Side-chain changes in an antibody Fv directed at a Nocardia carrier domain-containing protein

The target, a carrier domain-containing protein from Nocardia, is represented by this sequence: MTQSTEIDADIRDAMVDIVAGVLELDAAEISWNGDFREDYDADSLQGIQILAALERRFGIIISPERLPEMVTLASTYALVLEALAEAGGGNGAR

The starting antibody Fv has these chains: VH: EVQLQQSGPELVRPGASMKISCKASGYTFTDDYINWVKQSHGKNLEWIGLISPKKGTRSYNQKFKGKATLTVDKSSSTAYMELLSLTSEDSAVYYCARNKGSSSFGSELDYWGQGTTLTVSS VL: QAVVTQESALTTSPGETVTLTCRSSTGAVTDSYNANWVQEKPDHLFTGLIGGTSNRFPGVPARFSGSLIGDKAALTITGAQTEDEAIYFCALSSVGDPVFGGGTKLTVL

This is the structural model for those sequences.
Amino acid sequence: MTQSTEIDADIRDAMVDIVAGVLELDAAEISWNGDFREDYDADSLQGIQILAALERRFGIIISPERLPEMVTLASTYALVLEALAEAGGGNGAR
Amino acid sequence: EVQLQQSGPELVRPGASMKISCKASGYTFTDDYINWVKQSHGKNLEWIGLISPKKGTRSYNQKFKGKATLTVDKSSSTAYMELLSLTSEDSAVYYCARNKGSSSFGSELDYWGQGTTLTVSS
Amino acid sequence: QAVVTQESALTTSPGETVTLTCRSSTGAVTDSYNANWVQEKPDHLFTGLIGGTSNRFPGVPARFSGSLIGDKAALTITGAQTEDEAIYFCALSSVGDPVFGGGTKLTVL
């Protein structure tokens, strides 16, 4: 058996709702690999708003210096998963 | 009745560009989204992208970024797809299709155009 | 990435119930995959049937229904008619961007 890399639908939907809301888009309008800045005209303030909303929704910490990695839904999802693993990993790291 | 009327078949040379039109009628053009789909070899369907006529928002399948450009003309209720740098692999039938306006993540294609056959001759 | 798999062909008879399925390589199909069923008749005539996994579009005959069965999306035709002979595609939107299956050729004899 392979370890599935399937998308967690609950995390996906919560994240998409946050991103779409900040960008003032319908969820149906955003593609997984759409570039927040180039395709959807996101600015720096909206990037910060997305980061803060993700931290609140998921109870996680994402360093602001990682904002440049939050380019698409796909890359943002990866950051959320990484932060969730860090918060809930039980390895003592913060 | 909702209709999506596409431009006619095209025969083009490699390296050229061409634009397909999709004229919508029977509904409020800005309420819904226009999707584009490629059908290869008379069977395989691939989603190309979506445009919101209301906001002008464009979303693309990553495979088609740089290949396809989506635009709309609200005054004529017409969507356009331009295909760039054509090769024989672009020979296919192309469809526009409506996704009724929704806040849901995902695509629900109800009305389809009749298709536009593109042949890129070598 | 995701591969969407459908039966290549099915044969039924007028009046029979037939079910077409749609599975994803990424795992079990859920409502969040937003299954979309479309019918292709000869000469590239496409008509949407079902969106949102189970929601029949206006004007689509009541014999068409969409559901989840086990790990798959399903299109059920209850009381198939000869004009239902067509190719049926499903699309799944696990990550928003729809991915089409290869289509099922339904023969009604």

Numbering is sequential along each chain rather than by an antibody scheme. Binder residues are marked VH or VL, and unmarked residues belong to the target. Every structure and binding effect described here is predicted by computation, not measured.

The site is largely acidic. VH Tyr33 hydrogen-bonds to Asp26 and rests against Glu29, which also takes a hydrogen bond from VH Ser52 and a salt bridge from VH Lys55. VH Thr57 lies against Tyr40, VH Ser59 bonds to Tyr40 and the Glu29 backbone, and VH Lys65 pairs with Asp39. VL Ser32 bonds to Arg12, while VL Val95 and VL Asp97 meet the loop containing Ser31 and Trp32.

In simulations of the complex, the mutant with VH p.Ser102Tyr and VL p.Gly27Leu is predicted to bind less favorably than the starting design, which remains the current lead. VH Ser102 has no lasting contact, and VL Gly27 only grazes Glu6. The mutant cannot be placed reliably, so crowding by the larger side chains is only a conjecture.

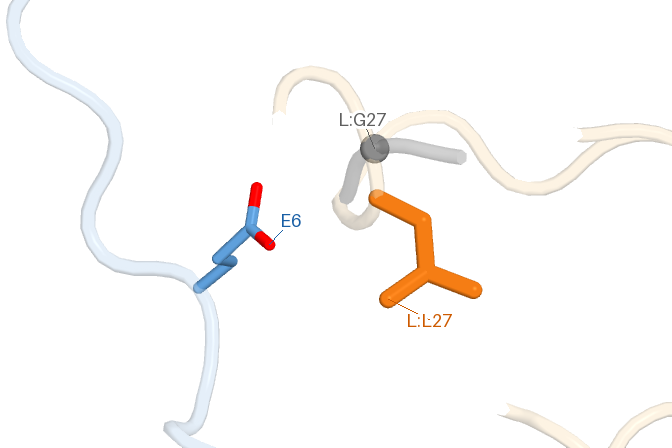
VL p.Gly27Leu is overlaid on the earlier pose near Glu6, with the old side chain gray, the new one orange and target residues blue. The close-ups each come from a single predicted structure, whose polar contacts are dashed; the discussion ignores those that don't recur across predictions.

VH p.Asn99Gly and VL p.Ser94Thr, applied together, yield a predicted binder about equivalent to the current lead. The glycine gives up a marginal contact with Ala28, and the threonine skims Arg12 as the serine does. VL Val95 gains packing against Arg12 and Ser31, perhaps offsetting the loss of the VH Ser59 hydrogen bonds. Neither change is retained.

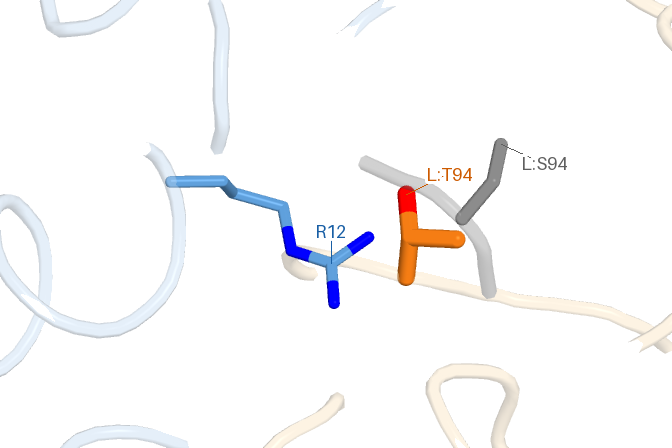
VL p.Ser94Thr is shown beside Arg12.

Grafting VH p.Ser102Asn and VL p.Ser32Met onto the current lead loosens its predicted grip. Methionine lacks the hydroxyl through which VL Ser32 bonds to Arg12. That loss may matter, but no dependable pose emerges, and the asparagine could also contribute.

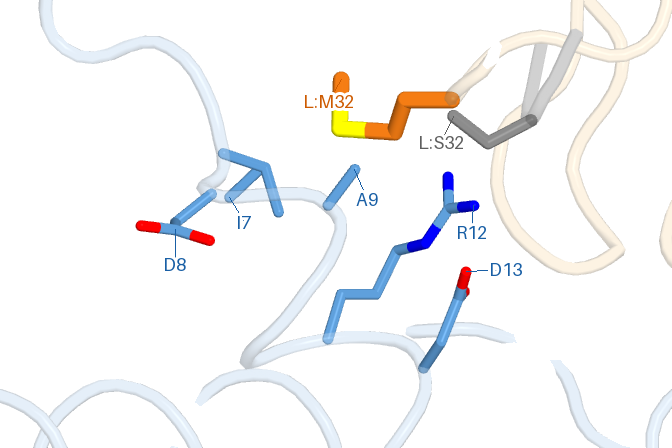
VL p.Ser32Met is overlaid on the earlier pose near Ala9, Arg12 and Asp13.

After VH p.Gly106Lys and VL p.Ser32Gly, the modelled interface is plausibly less stable. The lysine reaches the Ile30 backbone from a position that previously just brushes Ala28. VL Gly32 keeps the backbone bond to Arg12 but cannot supply the side-chain bond, and VH Ser59 loses its bonds to Glu29 and Tyr40. The new contact apparently fails to compensate.

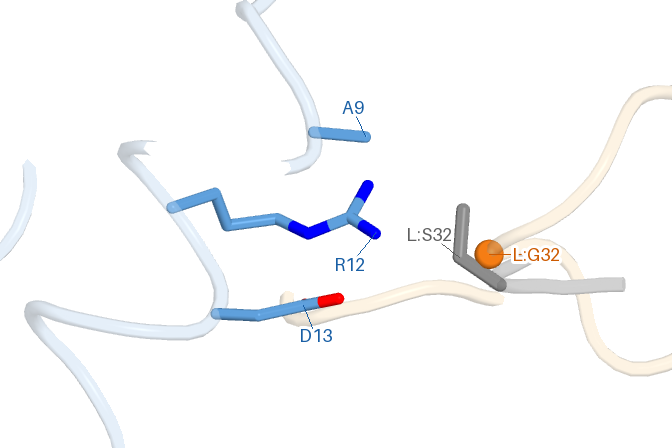
VL p.Ser32Gly is shown with Ala9, Arg12 and Asp13.

Carrying VH p.Thr57Lys and VH p.Gly106Val, the binder is greatly impaired in predicted binding relative to the current lead, and has no credible pose. Lysine might seem suited to an acidic target, but here it replaces a compact threonine lying against Tyr40. Valine may also restrict the CDR-H3 backbone near Ala28.

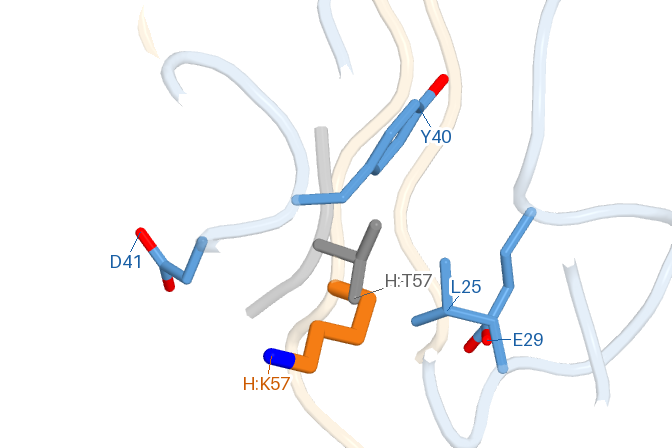
VH p.Thr57Lys is shown with Glu29, Tyr40 and Asp41.

In simulations, the mutant with VH p.Ser104Gly and VL p.Asp97Pro is computed to bind far less favorably than the current lead. VH Ser104 only grazes Ala27, whereas VL Asp97 sits against Ser31 and bonds to the Trp32 backbone. Proline would probably forfeit that bond, although the mutant's placement is too uncertain to confirm this.

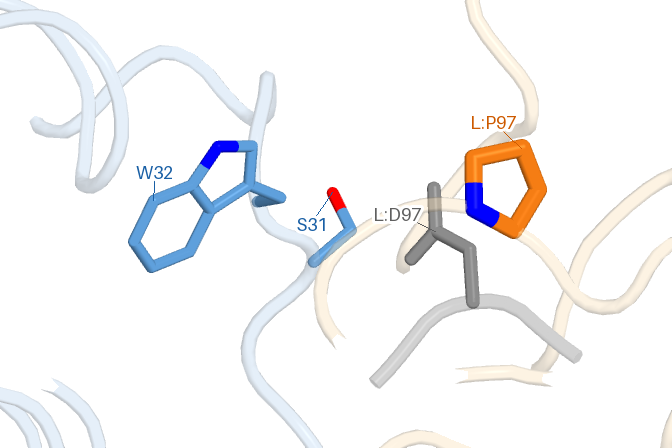
VL p.Asp97Pro is shown beside Ser31 and Trp32.

Applying VH p.Leu50Phe and VH p.Ser103Leu yields a binder predicted to be looser. The phenylalanine turns a glancing contact with Glu29 into packing, while VH Leu103 finds no steady partner. VH Ser59 exchanges its bonds to Glu29 and Tyr40 for a bond to Ser31, and VL Ser32 loses its side-chain bond to Arg12. Added bulk seems to come at the expense of polar contacts.

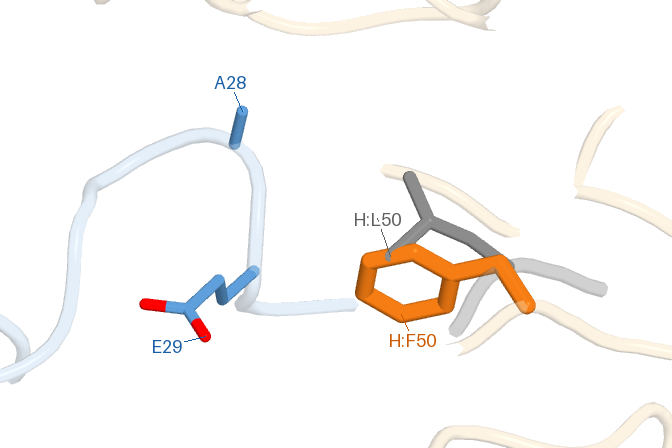
VH p.Leu50Phe is shown beside Ala28 and Glu29.

The computed interface after VH p.Lys55Arg and VH p.Thr57Phe is plausibly much less stable. VH Lys55 engages both Glu29 and the Glu24 backbone, and arginine preserves its charge but not its geometry. Phenylalanine may be too large for the place beside Tyr40. Without a trustworthy pose, neither explanation can be checked.

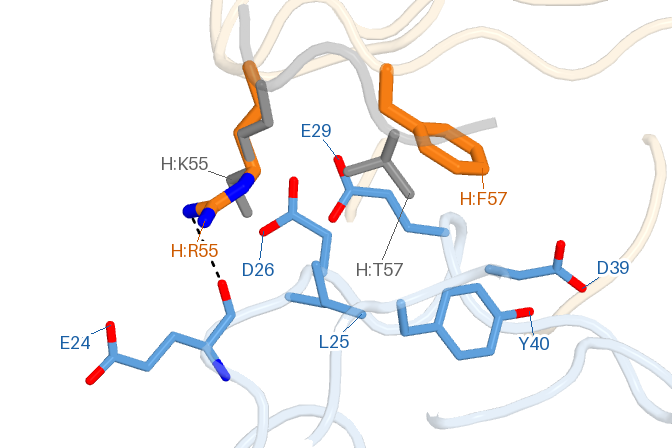
VH p.Lys55Arg and VH p.Thr57Phe are shown with Glu24, Glu29 and Tyr40.

With VH p.Phe105Tyr and VL p.Val95Pro, the binder is essentially unchanged in predicted binding, and the current lead stands. Where the phenylalanine merely skims Ala28, the tyrosine lies against Arg12, Val16, Ala27 and Leu73. The proline keeps the Trp32 contact and adds Ile7. VL Ser32 loses its side-chain bond to Arg12, but the contacts do not fully explain why the broader packing brings no gain.

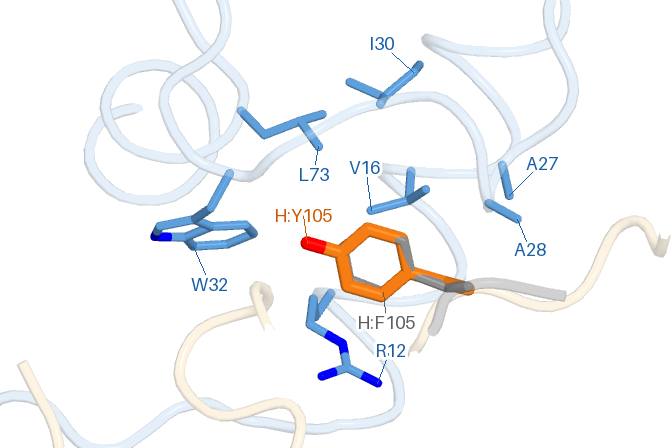
VH p.Phe105Tyr is shown with Arg12, Val16, Ala27 and Leu73.

In simulations, the mutant with VH p.Tyr33Val and VH p.Leu50Pro is predicted to bind more favorably, and it becomes the current lead. The valine abandons the tyrosine's contacts with Asp26 and Glu29 and settles against Ala28, whose methyl group suits a small nonpolar partner. The proline makes no lasting contact. VH Lys54 now forms a salt bridge with Asp26, VH Ser52 presses against Glu29, and VH Ser59 bonds to Ser31 instead of the Glu29 backbone, while the salt bridges of VH Lys55 and VH Lys65 disappear. Smaller side chains may let CDR-H2 seat differently, though neither change can be credited alone.

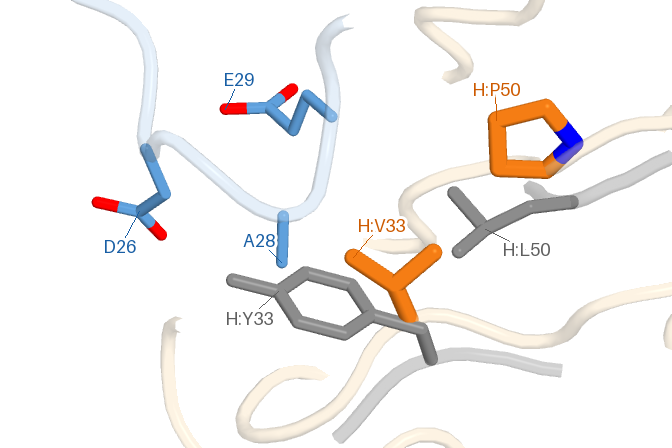
VH p.Tyr33Val and VH p.Leu50Pro are shown with Asp26, Ala28 and Glu29.

VH p.Arg58Lys and VH p.Ser104Asp, applied to this new lead, yield a much looser predicted binder. Both positions touch the target only lightly before and after, but the bonds from VH Thr57 to Glu29 and from VL Asp97 to the Trp32 backbone are lost. A carboxylate may be poorly accommodated near nonpolar Val16, Ala27, Ala28 and Ile30.

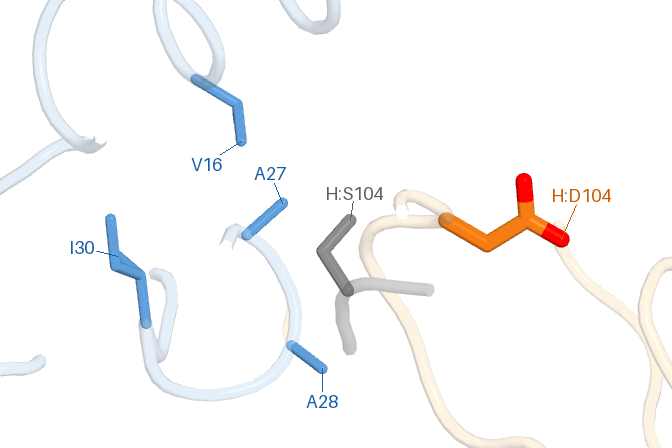
VH p.Ser104Asp is shown with Val16, Ala27, Ala28 and Ile30.

Grafting VH p.Ser104Thr and VL p.Tyr33Asp onto the current lead weakens its modelled grip. The threonine only brushes Ala28, Ile30 and Ser31, and neither residue at VL position 33 makes steady contact. VH Ser52 loses its bond to Glu29. Extra negative charge may disfavor this acidic target, but the local contacts give no clear cause.

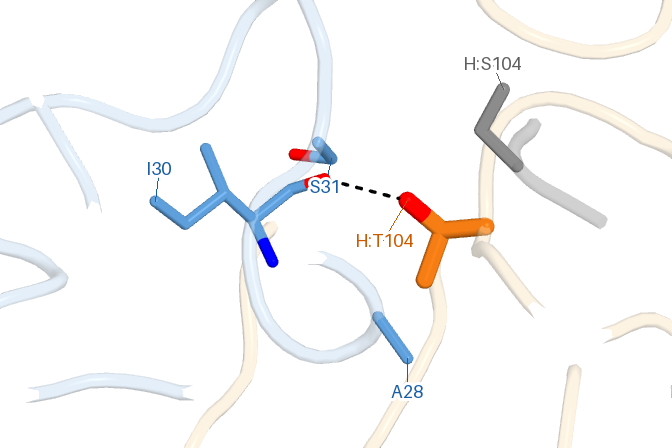
VH p.Ser104Thr is shown near Ala28, Ile30 and Ser31, with the earlier binder overlaid on the new pose.

After VH p.Val33Tyr and VH p.Thr57Lys, the predicted interface is plausibly far less stable, with no reliable pose. The reversion returns a large ring beside Ala28, and the lysine replaces a threonine that bonds to Glu29 and rests on Tyr40. Both mutants bearing VH Lys57 fare very poorly, which implicates it without isolating it.

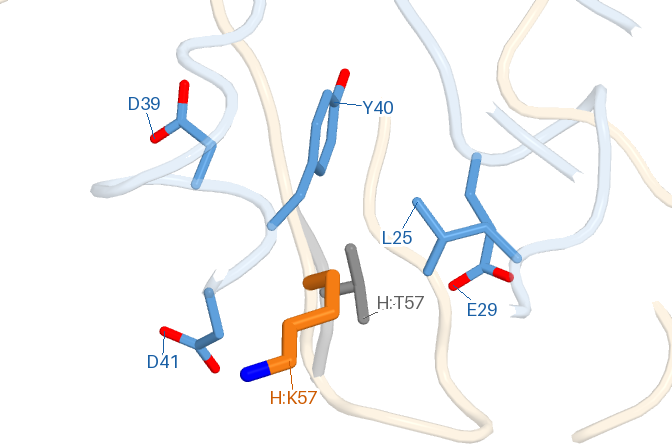
VH p.Thr57Lys is overlaid on the earlier pose near Glu29, Asp39 and Tyr40.

Carrying VH p.Ser59Asp and VL p.Ala28Val, the binder is severely impaired in computed binding. VH Ser59 bonds to Ser31 and Tyr40 and lies against Asp39, whereas the aspartate keeps only the Ser31 bond, possibly because Asp39 repels it. The valine just reaches Glu6. The pose shifts, giving VH Gly101 backbone bonds with Ala27 and Ala28 but detaching VL Asp97 from Trp32.

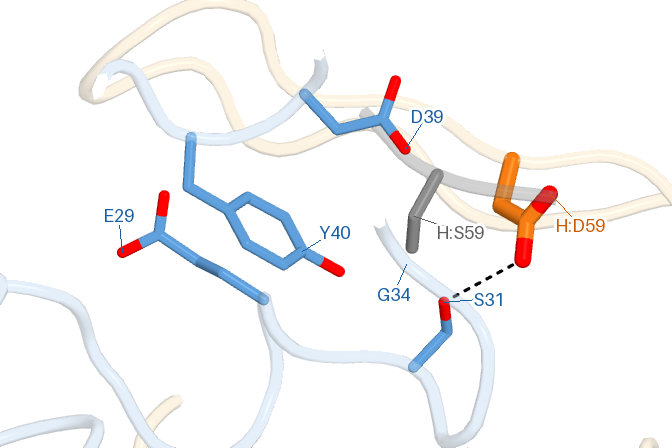
VH p.Ser59Asp is shown with Ser31, Asp39 and Tyr40.

In simulations, the mutant with VL p.Asn34Ser and VL p.Asp97Arg is predicted to bind far less favorably than the current lead. VL Asn34 scarcely meets Arg12, but VL Asp97 fits against Ser31 and Trp32 and bonds to Asn33 and the Trp32 backbone. A long, positive hydrogen-bond donor is unlikely to substitute for this short acceptor, although the mutant's pose is unresolved.

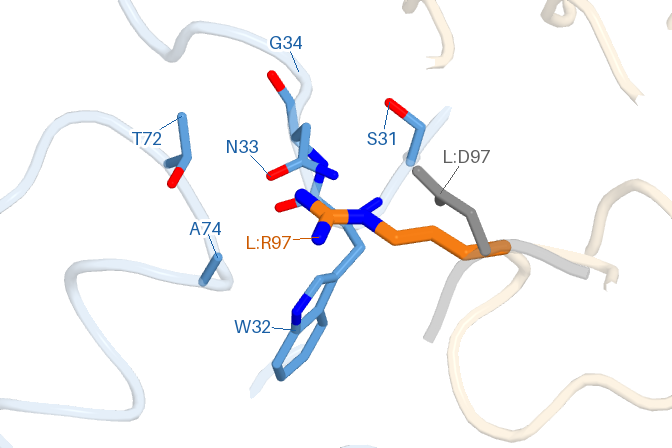
VL p.Asp97Arg is overlaid on the earlier pose near Ser31, Trp32 and Asn33.

Introducing VH p.Ser59Asn and VH p.Ser104Gly yields a binder expected to be much looser, with no convincing placement. Asparagine is neutral, so repulsion cannot account for both replacements of VH Ser59, and the space between Ser31 and Tyr40 may simply favor a small hydroxyl. The glycine, now in its second very poor mutant, could also make CDR-H3 too flexible.

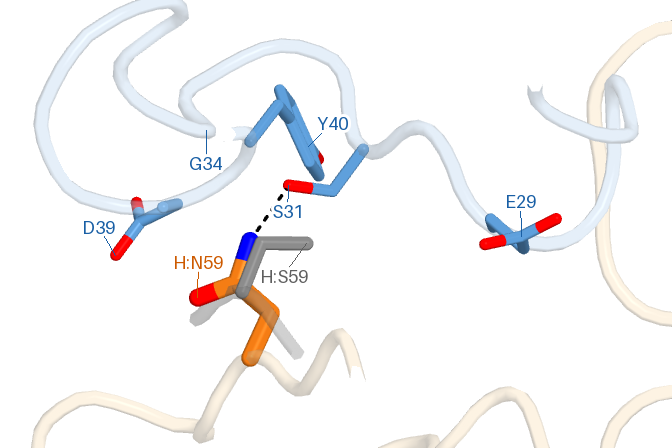
VH p.Ser59Asn is shown with Ser31, Asp39 and Tyr40.

Grafting VH p.Arg58Asn and VH p.Ser103Phe onto the current lead greatly loosens its predicted grip. The first removes a positive charge at the fringe of Glu38 and Asp39, and the second puts a ring where serine skims Ala27 and Ala28. Lost attraction and crowding are both possible, but no secure pose distinguishes them.

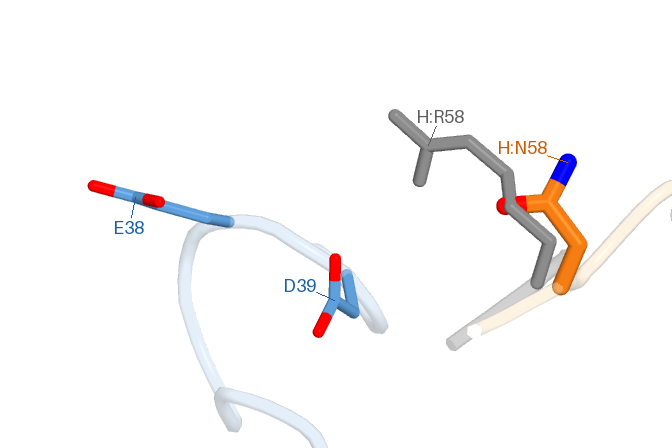
VH p.Arg58Asn is shown beside Glu38 and Asp39.

The modelled interface after VH p.Ser104Ile and VL p.Ser94Thr is plausibly more stable, and both changes are kept. Isoleucine turns the serine's glancing contacts into packing against Ala28 and Ser31, perhaps supplying nonpolar reach that glycine, aspartate and threonine lack. VL Thr94 forms a backbone-to-backbone bond with Ile7, VL Thr26 does likewise with Glu6, and VH Ser103 settles against Ala27. VL p.Ser94Thr also appears in an earlier neutral mutant, which hints at the isoleucine's importance, but the backgrounds differ.

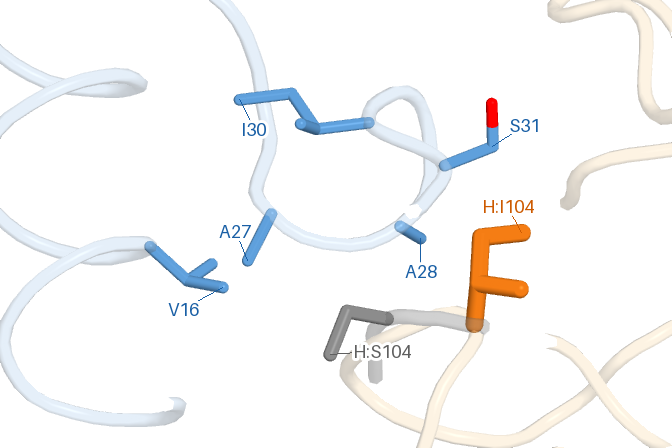
VH p.Ser104Ile is shown with Val16, Ala27, Ala28, Ile30 and Ser31.

This mutant is the best design overall, combining VH p.Tyr33Val, VH p.Leu50Pro, VH p.Ser104Ile and VL p.Ser94Thr. Its predicted binding is far better than that of the starting design, and its interface is modelled with confidence. Its sequence is: VH: EVQLQQSGPELVRPGASMKISCKASGYTFTDDVINWVKQSHGKNLEWIGPISPKKGTRSYNQKFKGKATLTVDKSSSTAYMELLSLTSEDSAVYYCARNKGSSIFGSELDYWGQGTTLTVSS VL: QAVVTQESALTTSPGETVTLTCRSSTGAVTDSYNANWVQEKPDHLFTGLIGGTSNRFPGVPARFSGSLIGDKAALTITGAQTEDEAIYFCALSTVGDPVFGGGTKLTVL

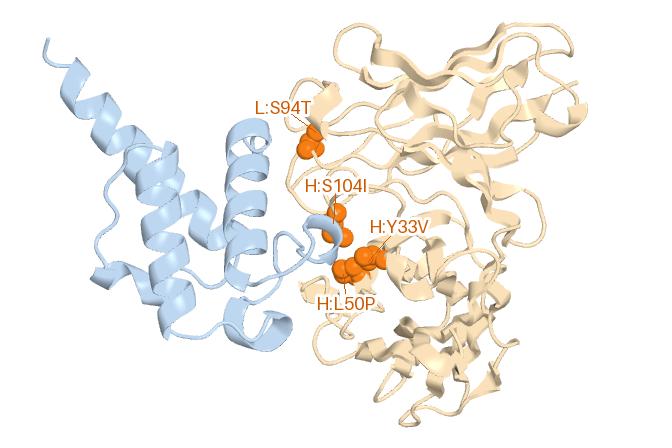
The whole final complex is shown with the target pale blue, the binder pale orange and the side chains that differ from the start as orange spheres.

The predictions favor aliphatic side chains around Ala28, supplied by VH Val33 and VH Ile104, and an aromatic ring at VH position 105, where phenylalanine finally lies against Arg12, Val16, Ser31, Trp32 and Leu73. Along the acidic face, they favor small hydroxyl residues, with VH Ser52 and VH Thr57 bonding to Glu29 and VH Ser59 to Ser31 and Tyr40, alongside VH Lys54 at Asp26 and VH Arg58 at the Asp39 backbone. In VL, they favor a short acceptor, VL Asp97, at the Trp32 backbone, VL Ser32 beside Arg12, VL Tyr33 against Glu6 and Ala9, and backbone bonds from VL Thr26 and VL Thr94 to Glu6 and Ile7.

The predictions disfavor larger residues at VH positions 57, 59 and 103, glycine or aspartate at VH position 104, and replacement of VL Ser32 or VL Asp97. Because every mutant carries paired changes, these preferences are inferences. Together they suggest that a close fit serves this site better than added bulk or positive charge alone.